# Nanobody substitutions against a Hyphomicrobiales toxin

Target, a Hyphomicrobiales toxin or one domain of it: MAPASGTYAIAPEALRDLETIWTYGAEIWSVDQADRYLDELVLAFDRVGRTPTLFRECLEFTPPVRIYPFSSHLIVYIGVGGEVTILRVLGGGQDWQAILRAID

Starting nanobody (VHH): EVQLQASGGGLVQAGGSLRLSCAASGSIRSFWYTAWYRQSPGKERELVAKSLRDYTKYADSVKGRFTISNDAAKNTVDLQMNSLKPEDTAVYYCNAIPEQINTSSGLYRGVWGQGTQVTVSS

Co-folded model of the target and the binder:
């Protein structure tokens, strides 16, 4: 049977984050490495789409978000009523806390 | 909610062609990410072809023989398979992140389709 259906939504900002990550990776490392990393990120989205509560809610933000540390990035998502939305994919070196407060 | 329905599989002689199609439900503006995977019994699922905006990538074993394409007007993710070999025998799965028209948030949604069997005989 096909892999278990995990569905998720992706905010426009998260799509831009992915494009930035790919472009940087292609310039600094290689197209192949950037492409492989993007594939892994998409599979990580599927992982939290299947299990929305995999990571705890960070209540210090409004609305609360869940943060999935993945390699050098943080996958920021929410799970409401079993529906997952990927809000951002931020670098660990970015001021991600300030960025997330601006979403409020 | 978007769903994907795969079709086009079947039995074909080596050297033949098949076109797989994965139809997306709902009103779709574009596809940000589309992919076809395949899985043979006892093996892990492998990426066959993918498209990210204008960038495409193929598994080495299918380069030059397979072509992935999208048709937003038909809401399909297609895989044209030419010069088929017995080793292409597998269940094929589509995966996509379509952009939905008329959602209040303008969201994209990652979705998997059901598998469709492709069998290539000698």
């Amino acid at each position: 049977m096909a892999p278990a259906s995990g569905t998720y939504a992706i905010a426009p900002e998260a799509l831009r984050d992915l494009e930035t990550i790919w472009t940087y990776g292609a310039e600094i490392w290689s197209v192949d490495q950037a492409d492989r990393y993007l594939d892994e990120l998409v599979l990580a989205f599927d992982r939290v789409g299947r299990t929305p509560t995999l990571f705890r809610e960070c209540l210090e933000f409004t609305p609360p978000v869940r943060i999935y540390p993945f390699s050098s990035h943080l996958i920021v998502y929410i799970g409401v009523g079993g529906e997952v939305t990927i809000l951002r994919v931020l670098g660990g070196g970015q001021d991600w806390q300030a960025i997330l407060r601006a979403i409020d | 909610e978007v769903q994907l329905q795969a079709s086009g599989g079947g039995l074909v002689q080596a050297g033949g062609s098949l076109r797989l199609s994965c139809a997306a439900s709902g009103s779709i503006r574009s596809f940000w990410y589309t992919a076809w995977y395949r899985q043979s019994p006892g093996k892990e699922r492998e990426l066959v072809a993918k498209s990210l905006r204008d960038y495409t990538k193929y598994a080495d074993s299918v380069k030059g023989r397979f072509t992935i394409s999208n048709d937003a007007a038909k809401n399909t993710v297609d895989l044209q398979m030419n010069s088929l070999k017995p080793e292409d025998t597998a269940v094929y799965y589509c995966n996509a992140i379509p952009e939905q028209i008329n959602t209040s948030s303008g969201l994209y949604r990652g979705v998997w389709g059901q598998g469709t069997q492709v069998t290539v005989s000698s």

The site combined a helical face of the toxin with a strand running from Thr7 to Ile10. The helices presented hydrophobic residues such as Leu15, Leu18, Trp22, Leu38 and Val42 among the acidic Glu19, Asp35, Asp39 and Asp46. The nanobody's CDR1 and CDR2 met the helices, while CDR3 lay along the strand.

All structures and outcomes here are model predictions, unverified by experiment. Residues are numbered sequentially along each chain, without an antibody numbering scheme. Each candidate carried one nanobody substitution and was compared with the parent sequence, the best design up to that point.

Candidate 1. K50Y, in CDR2, ranked lower than the parent sequence. Lys50 had packed against the toxin's Asp35 and Asp39 and formed salt bridges with both. With tyrosine, the model could not place the nanobody reliably, probably because a neutral ring cannot balance two neighboring carboxylates.

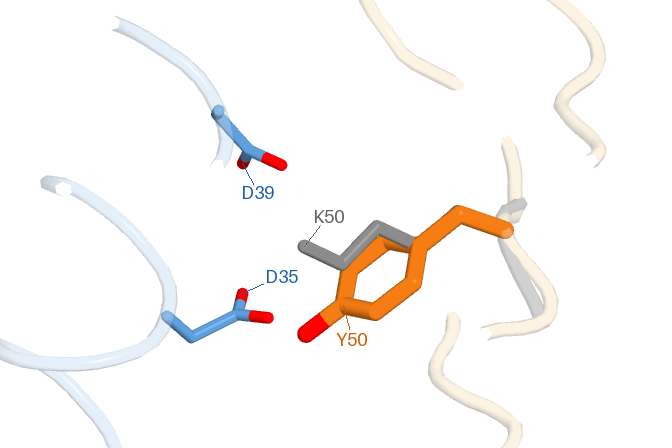
K50Y laid onto the parent's pose near toxin Asp35 and Asp39, with the old side chain gray, the new one orange and target residues blue. In every panel, a dashed line is a polar contact in that particular model; the text goes by what most predictions agree on, which may be fewer bonds.

Candidate 2. G106K, in CDR3, left predicted binding about the same. Gly106 had only grazed the toxin's Pro12, and lysine found no lasting partner. An unfavorable approach between framework Arg45 and toxin Arg50 disappeared, without evident benefit. The substitution was not kept.

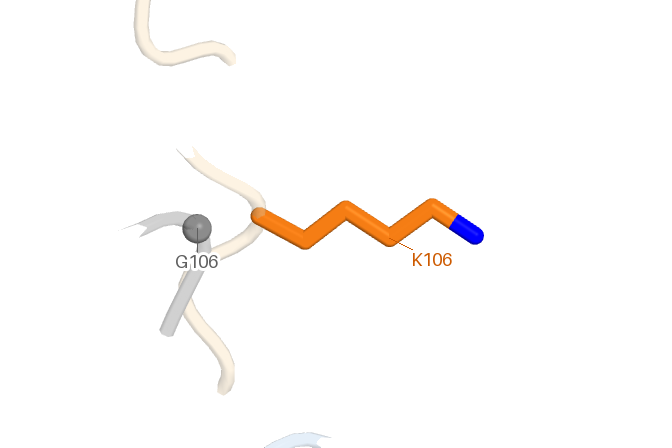
G106K, with no target residue close enough to be drawn.

Candidate 3. Predicted binding was weaker with Y55I in CDR2. Tyr55 had rested on the toxin's Val31 and Asp35, whereas the isoleucine variant had no dependable binding mode. A shorter, branched, entirely nonpolar side chain may be a poor match for a surface that is partly hydrophobic and partly acidic.

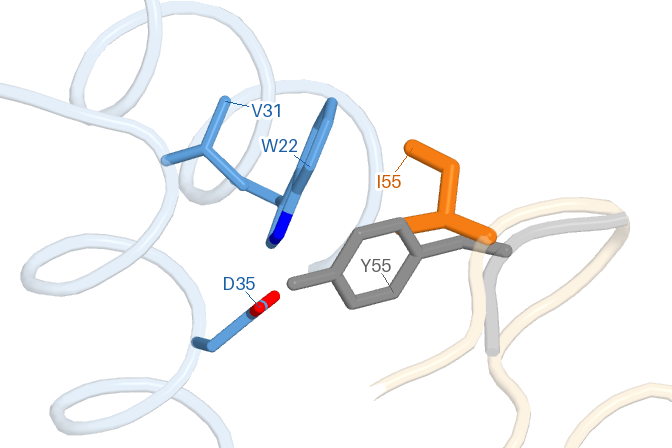
Y55I beside toxin Trp22, Val31 and Asp35.

Candidate 4. L52F, in CDR2, was expected to enhance affinity greatly. Leu52 had packed on the toxin's Leu38; phenylalanine kept that contact and also reached Trp22. The broad, flat ring likely covered this hydrophobic patch more fully. That appeared to outweigh the loss of the nanobody's Arg53 salt bridge to toxin Glu19 and of some packing by its Lys50 and Lys57. This candidate became the parent sequence.

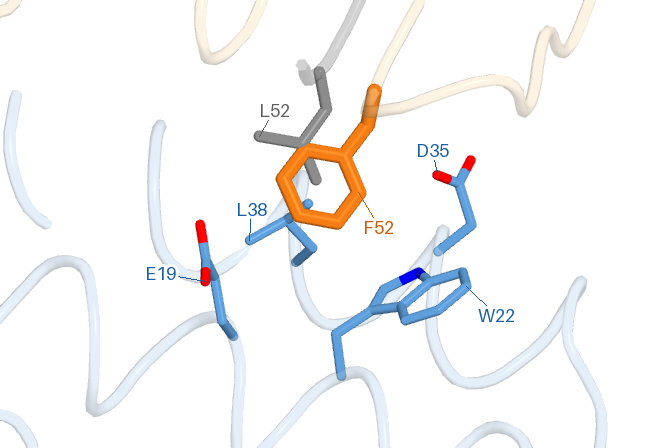
L52F among toxin Glu19, Trp22, Asp35 and Leu38.

Candidate 5. Y55W ranked level with the parent sequence. Tryptophan preserved the packing on toxin Val31 and Asp35, and the hydrogen bond that Tyr55 had made to Asp32 moved to Asp35. Unlike isoleucine, it offered both reach and a hydrogen-bond donor, which may explain why it was tolerated. Tyrosine stayed.

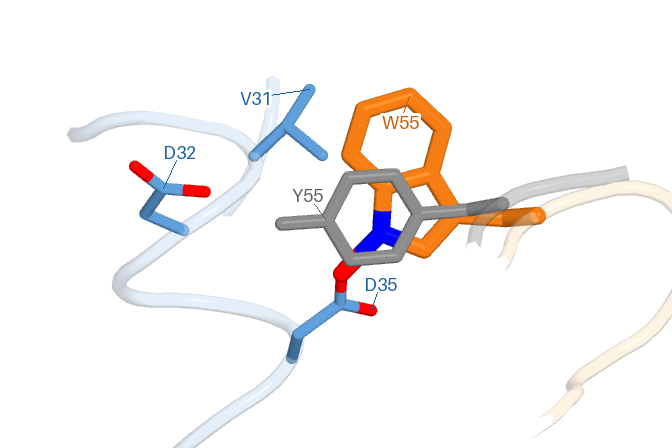
Y55W beside toxin Val31, Asp32 and Asp35.

Candidate 6. W32N, in CDR1, ranked far lower. Trp32 had lain against the toxin's Leu15, Leu18 and Glu19 while hydrogen-bonding to Glu19. The asparagine variant could not be positioned with confidence. Asparagine can donate a hydrogen bond, but it lacks the indole's large nonpolar face, so the cover over the two leucines was probably the costly loss.

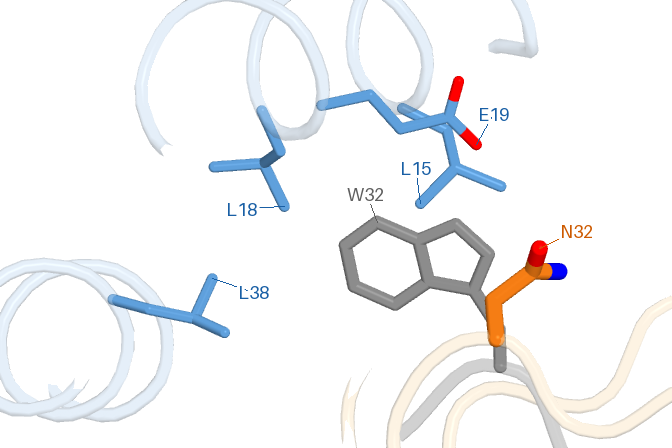
W32N among toxin Leu15, Leu18, Glu19 and Leu38.

Candidate 7. K57Y, in CDR2, was expected to reduce affinity sharply. In this parent, Lys57 was notable only for lying near the like charge of toxin Arg36, yet tyrosine left the complex without a reliable arrangement. That contact does not explain the result. Positive charge may still have mattered here, given the toxin's nearby aspartates.

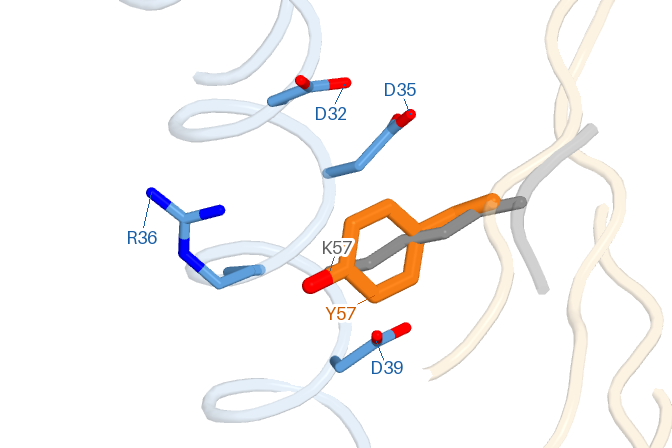
K57Y near toxin Asp32, Asp35, Arg36 and Asp39.

Candidate 8. With Y33L in CDR1, predicted binding weakened. Tyr33 had packed on the toxin's Leu38 and Val42 and hydrogen-bonded to Asp39. Leucine made only glancing contact with the hydrophobic pair and had no hydroxyl for the aspartate. Tyrosine seemed to serve both kinds of neighbor at once, although the two roles could not be separated here.

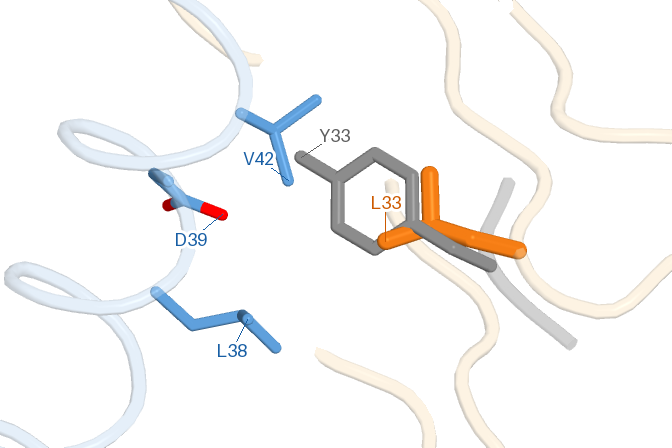
Y33L beside toxin Leu38, Asp39 and Val42.

Candidate 9. K57R ranked higher. Like lysine, arginine sat close to the positive toxin Arg36, but it also packed against that residue and formed a salt bridge with Asp39. The nanobody's Lys50 regained packing on Asp39, while its Tyr55 lost packing on Asp35. Together with K57Y, this suggested that the position favors a cation, and that the longer, flat-ended arginine reaches the acid more easily. K57R joined L52F in the parent sequence.

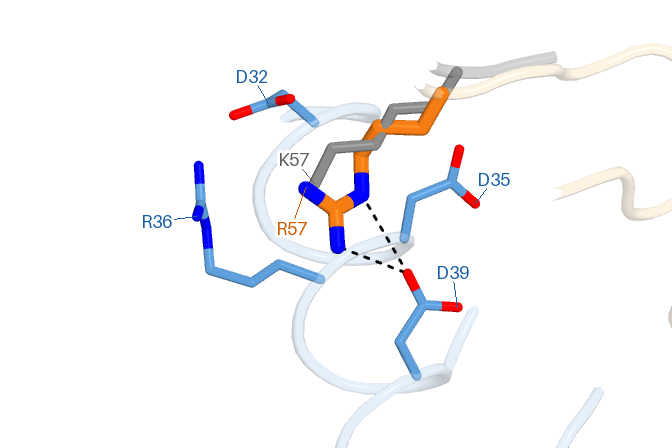
K57R near toxin Asp32, Asp35, Arg36 and Asp39.

Candidate 10. I97D, in CDR3, made predicted binding much weaker. Ile97 had packed against the toxin's Ile10 and Val42, bridging strand and helix. No trustworthy complex emerged with aspartate. Placing a carboxylate between these nonpolar residues would probably strip it of water without providing a compensating partner.

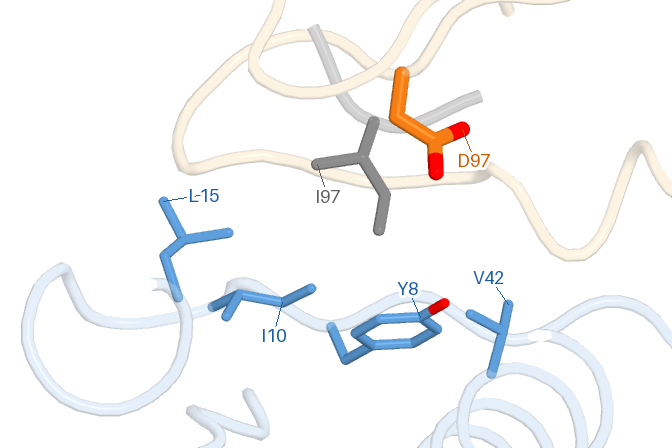
I97D among toxin Tyr8, Ile10, Leu15 and Val42.

Candidate 11. I97T also ranked lower. Threonine only brushed toxin Ile10 and no longer packed on Val42, and the nanobody's Leu107 lost its packing on toxin Ala11 and Thr85. A new salt bridge from nanobody Arg57 to toxin Asp35 did not compensate. Threonine keeps isoleucine's branching but is smaller and polar, so both substitutions at this position pointed to a need for hydrophobic bulk.

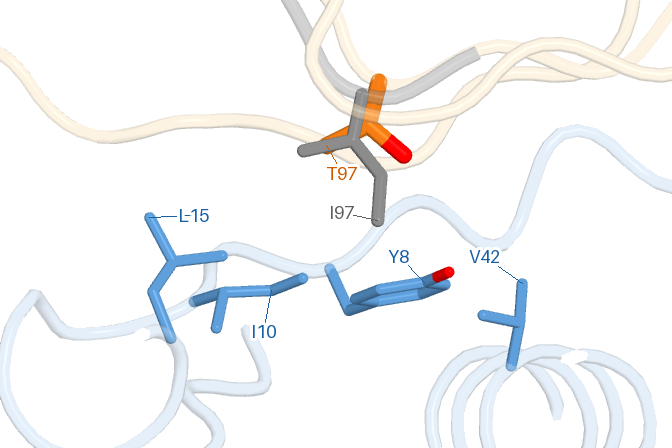
I97T among toxin Tyr8, Ile10, Leu15 and Val42.

Candidate 12. R109Y, in CDR3, was expected to enhance affinity. Arg109 had skimmed the toxin strand from Thr7 to Ile10, whereas tyrosine settled against Ala9. A rigid ring plausibly covers that small methyl group better than a flexible, charged chain. Elsewhere, nanobody Arg57 gained a salt bridge to toxin Asp35, while its Lys50 and Leu107 lost some packing, so the benefit may not have been wholly local. R109Y was carried into the parent sequence.

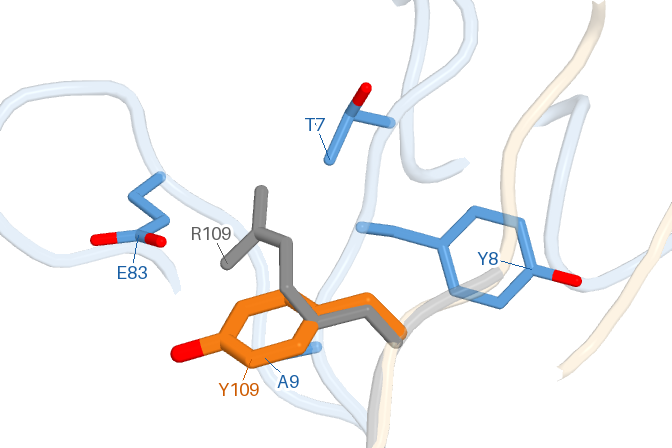
R109Y near toxin Thr7, Tyr8, Ala9 and Glu83.

Candidate 13. K50R made no clear difference to the ranking. Arginine retained both salt bridges, to toxin Asp35 and Asp39, and added packing on Asp39, but nanobody Arg57 lost its own bridge to Asp35. Set beside K50Y, this implied that the charge mattered more than which basic residue supplied it. Lysine was retained.

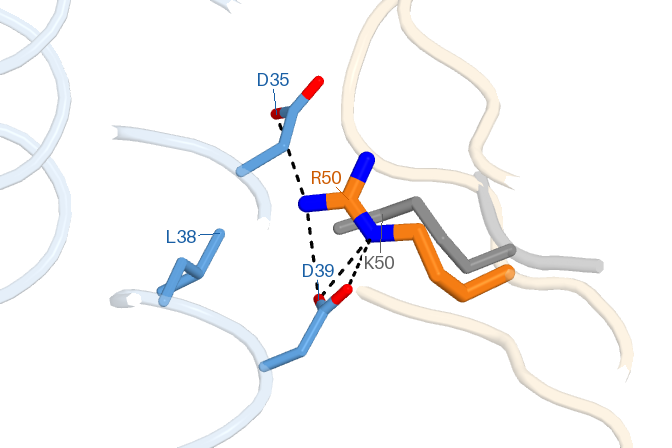
K50R beside toxin Asp35, Leu38 and Asp39.

Candidate 14. Predicted binding was essentially unchanged by Y55R, which was not adopted. Arginine packed on toxin Trp22, Val31 and Asp35, as tyrosine had, and added a salt bridge to Asp35. Nanobody Arg57 again lost its bridge to that aspartate, so the two cations may have competed for one partner. An aromatic ring was apparently unnecessary here: tyrosine, tryptophan and arginine all combine reach with a hydrogen-bond donor, both of which isoleucine lacks.

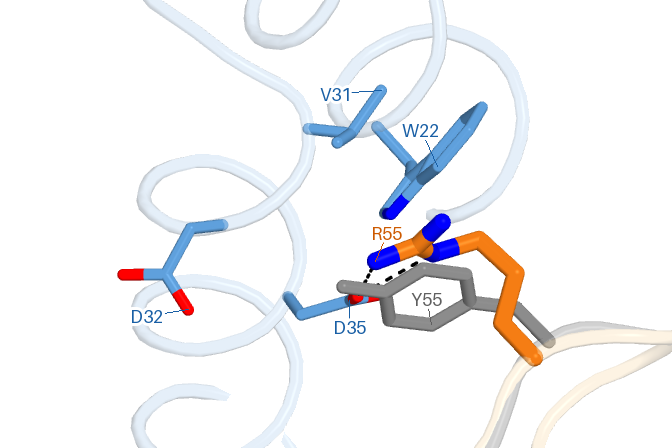
Y55R beside toxin Trp22, Val31, Asp32 and Asp35.

Candidate 15. Y108F, in CDR3, ranked about the same and was set aside. Both residues packed on toxin Pro12 and Leu15 and made a backbone-to-backbone hydrogen bond with Ile10. None of these contacts requires the tyrosine hydroxyl, which therefore seemed dispensable.

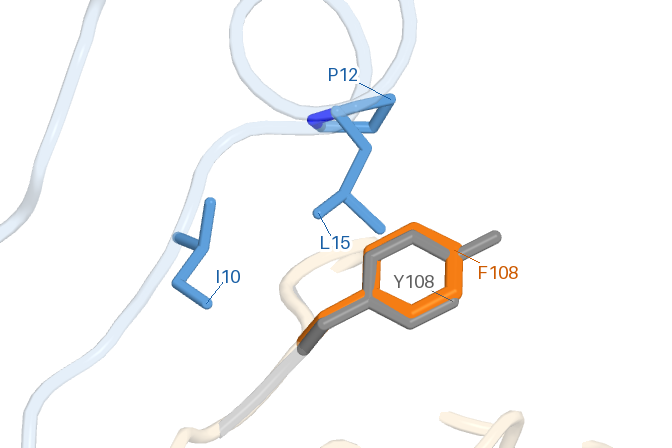
Y108F beside toxin Ile10, Pro12 and Leu15.

Candidate 16. V111A, in CDR3, was not expected to alter affinity appreciably. Valine and alanine each made only marginal contact with toxin Gly6 and Thr7, so there was probably little packing to lose. The nanobody's Glu1 gained a hydrogen bond and packing with Thr7, to no clear advantage. Valine remained.

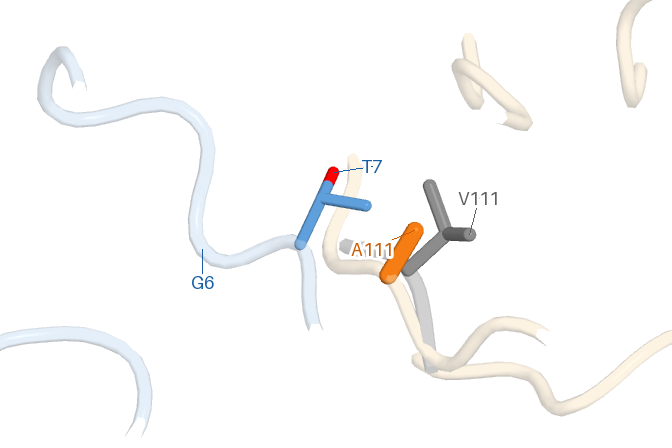
V111A near toxin Gly6 and Thr7.

Candidate 17. F52H ranked alongside the parent sequence and did not replace it. Histidine kept phenylalanine's packing on toxin Trp22 and Leu38 and added a hydrogen bond to Glu19. That bond may have offset the smaller, more polar ring. Both aromatic residues reached Trp22 where leucine had not, suggesting that a flat ring was the useful feature.

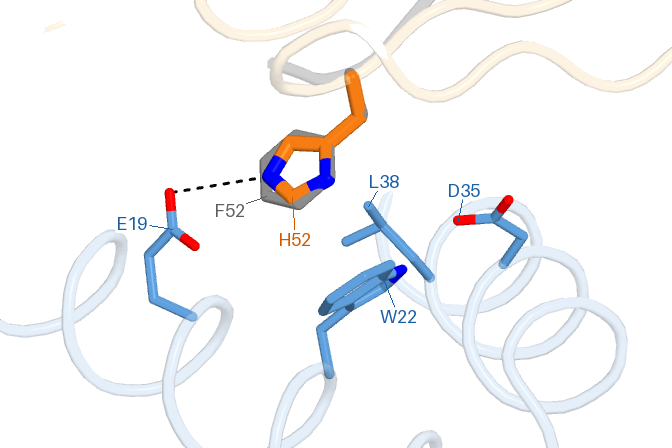
F52H among toxin Glu19, Trp22, Asp35 and Leu38.

The best design overall was candidate 12, carrying L52F/K57R/R109Y. It ranked far higher than the starting nanobody, and its interface was modelled with confidence.

Final sequence: EVQLQASGGGLVQAGGSLRLSCAASGSIRSFWYTAWYRQSPGKERELVAKSFRDYTRYADSVKGRFTISNDAAKNTVDLQMNSLKPEDTAVYYCNAIPEQINTSSGLYYGVWGQGTQVTVSS

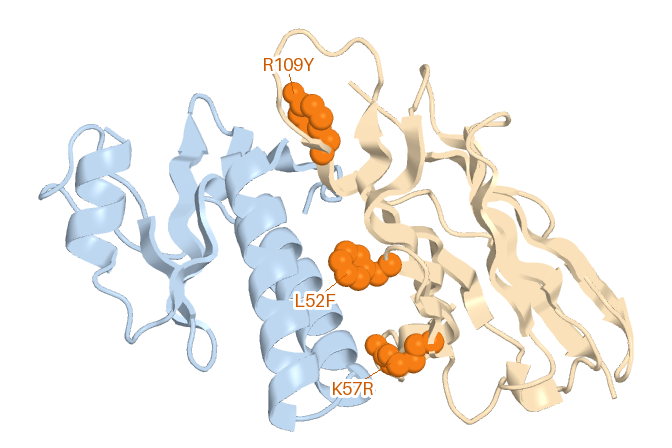
The final complex, with the toxin pale blue, the nanobody pale orange and the L52F/K57R/R109Y side chains as orange spheres.

On the toxin's helices, the predictions favor broad hydrophobic cover with polar groups placed to meet the nearby acids. In the nanobody, that means tryptophan at 32 over toxin Leu15 and Leu18, tyrosine at 33 against Leu38, Val42 and Asp39, and phenylalanine or histidine at 52 across Trp22 and Leu38. The toxin's Asp35 and Asp39 are best met by lysine or arginine at 50 and arginine at 57. Position 55 accepts a long side chain with a hydrogen-bond donor, though extra positive charge there brought no predicted gain.

Along the toxin strand, the predictions favor hydrophobic isoleucine at nanobody position 97 against Ile10, and tyrosine at 109 over Ala9. Either tyrosine or phenylalanine suits 108. In the final model, the backbones of nanobody Tyr108, Gly110 and Trp112 paired with toxin Ile10, Tyr8 and Gly6, while the peripheral positions 106 and 111 were indifferent to the substitutions tried. The changes to avoid are removing the positive charge at 50 or 57, shrinking the aromatic residues at 32, 33 or 55 to shorter side chains, and putting a small polar or acidic residue at 97.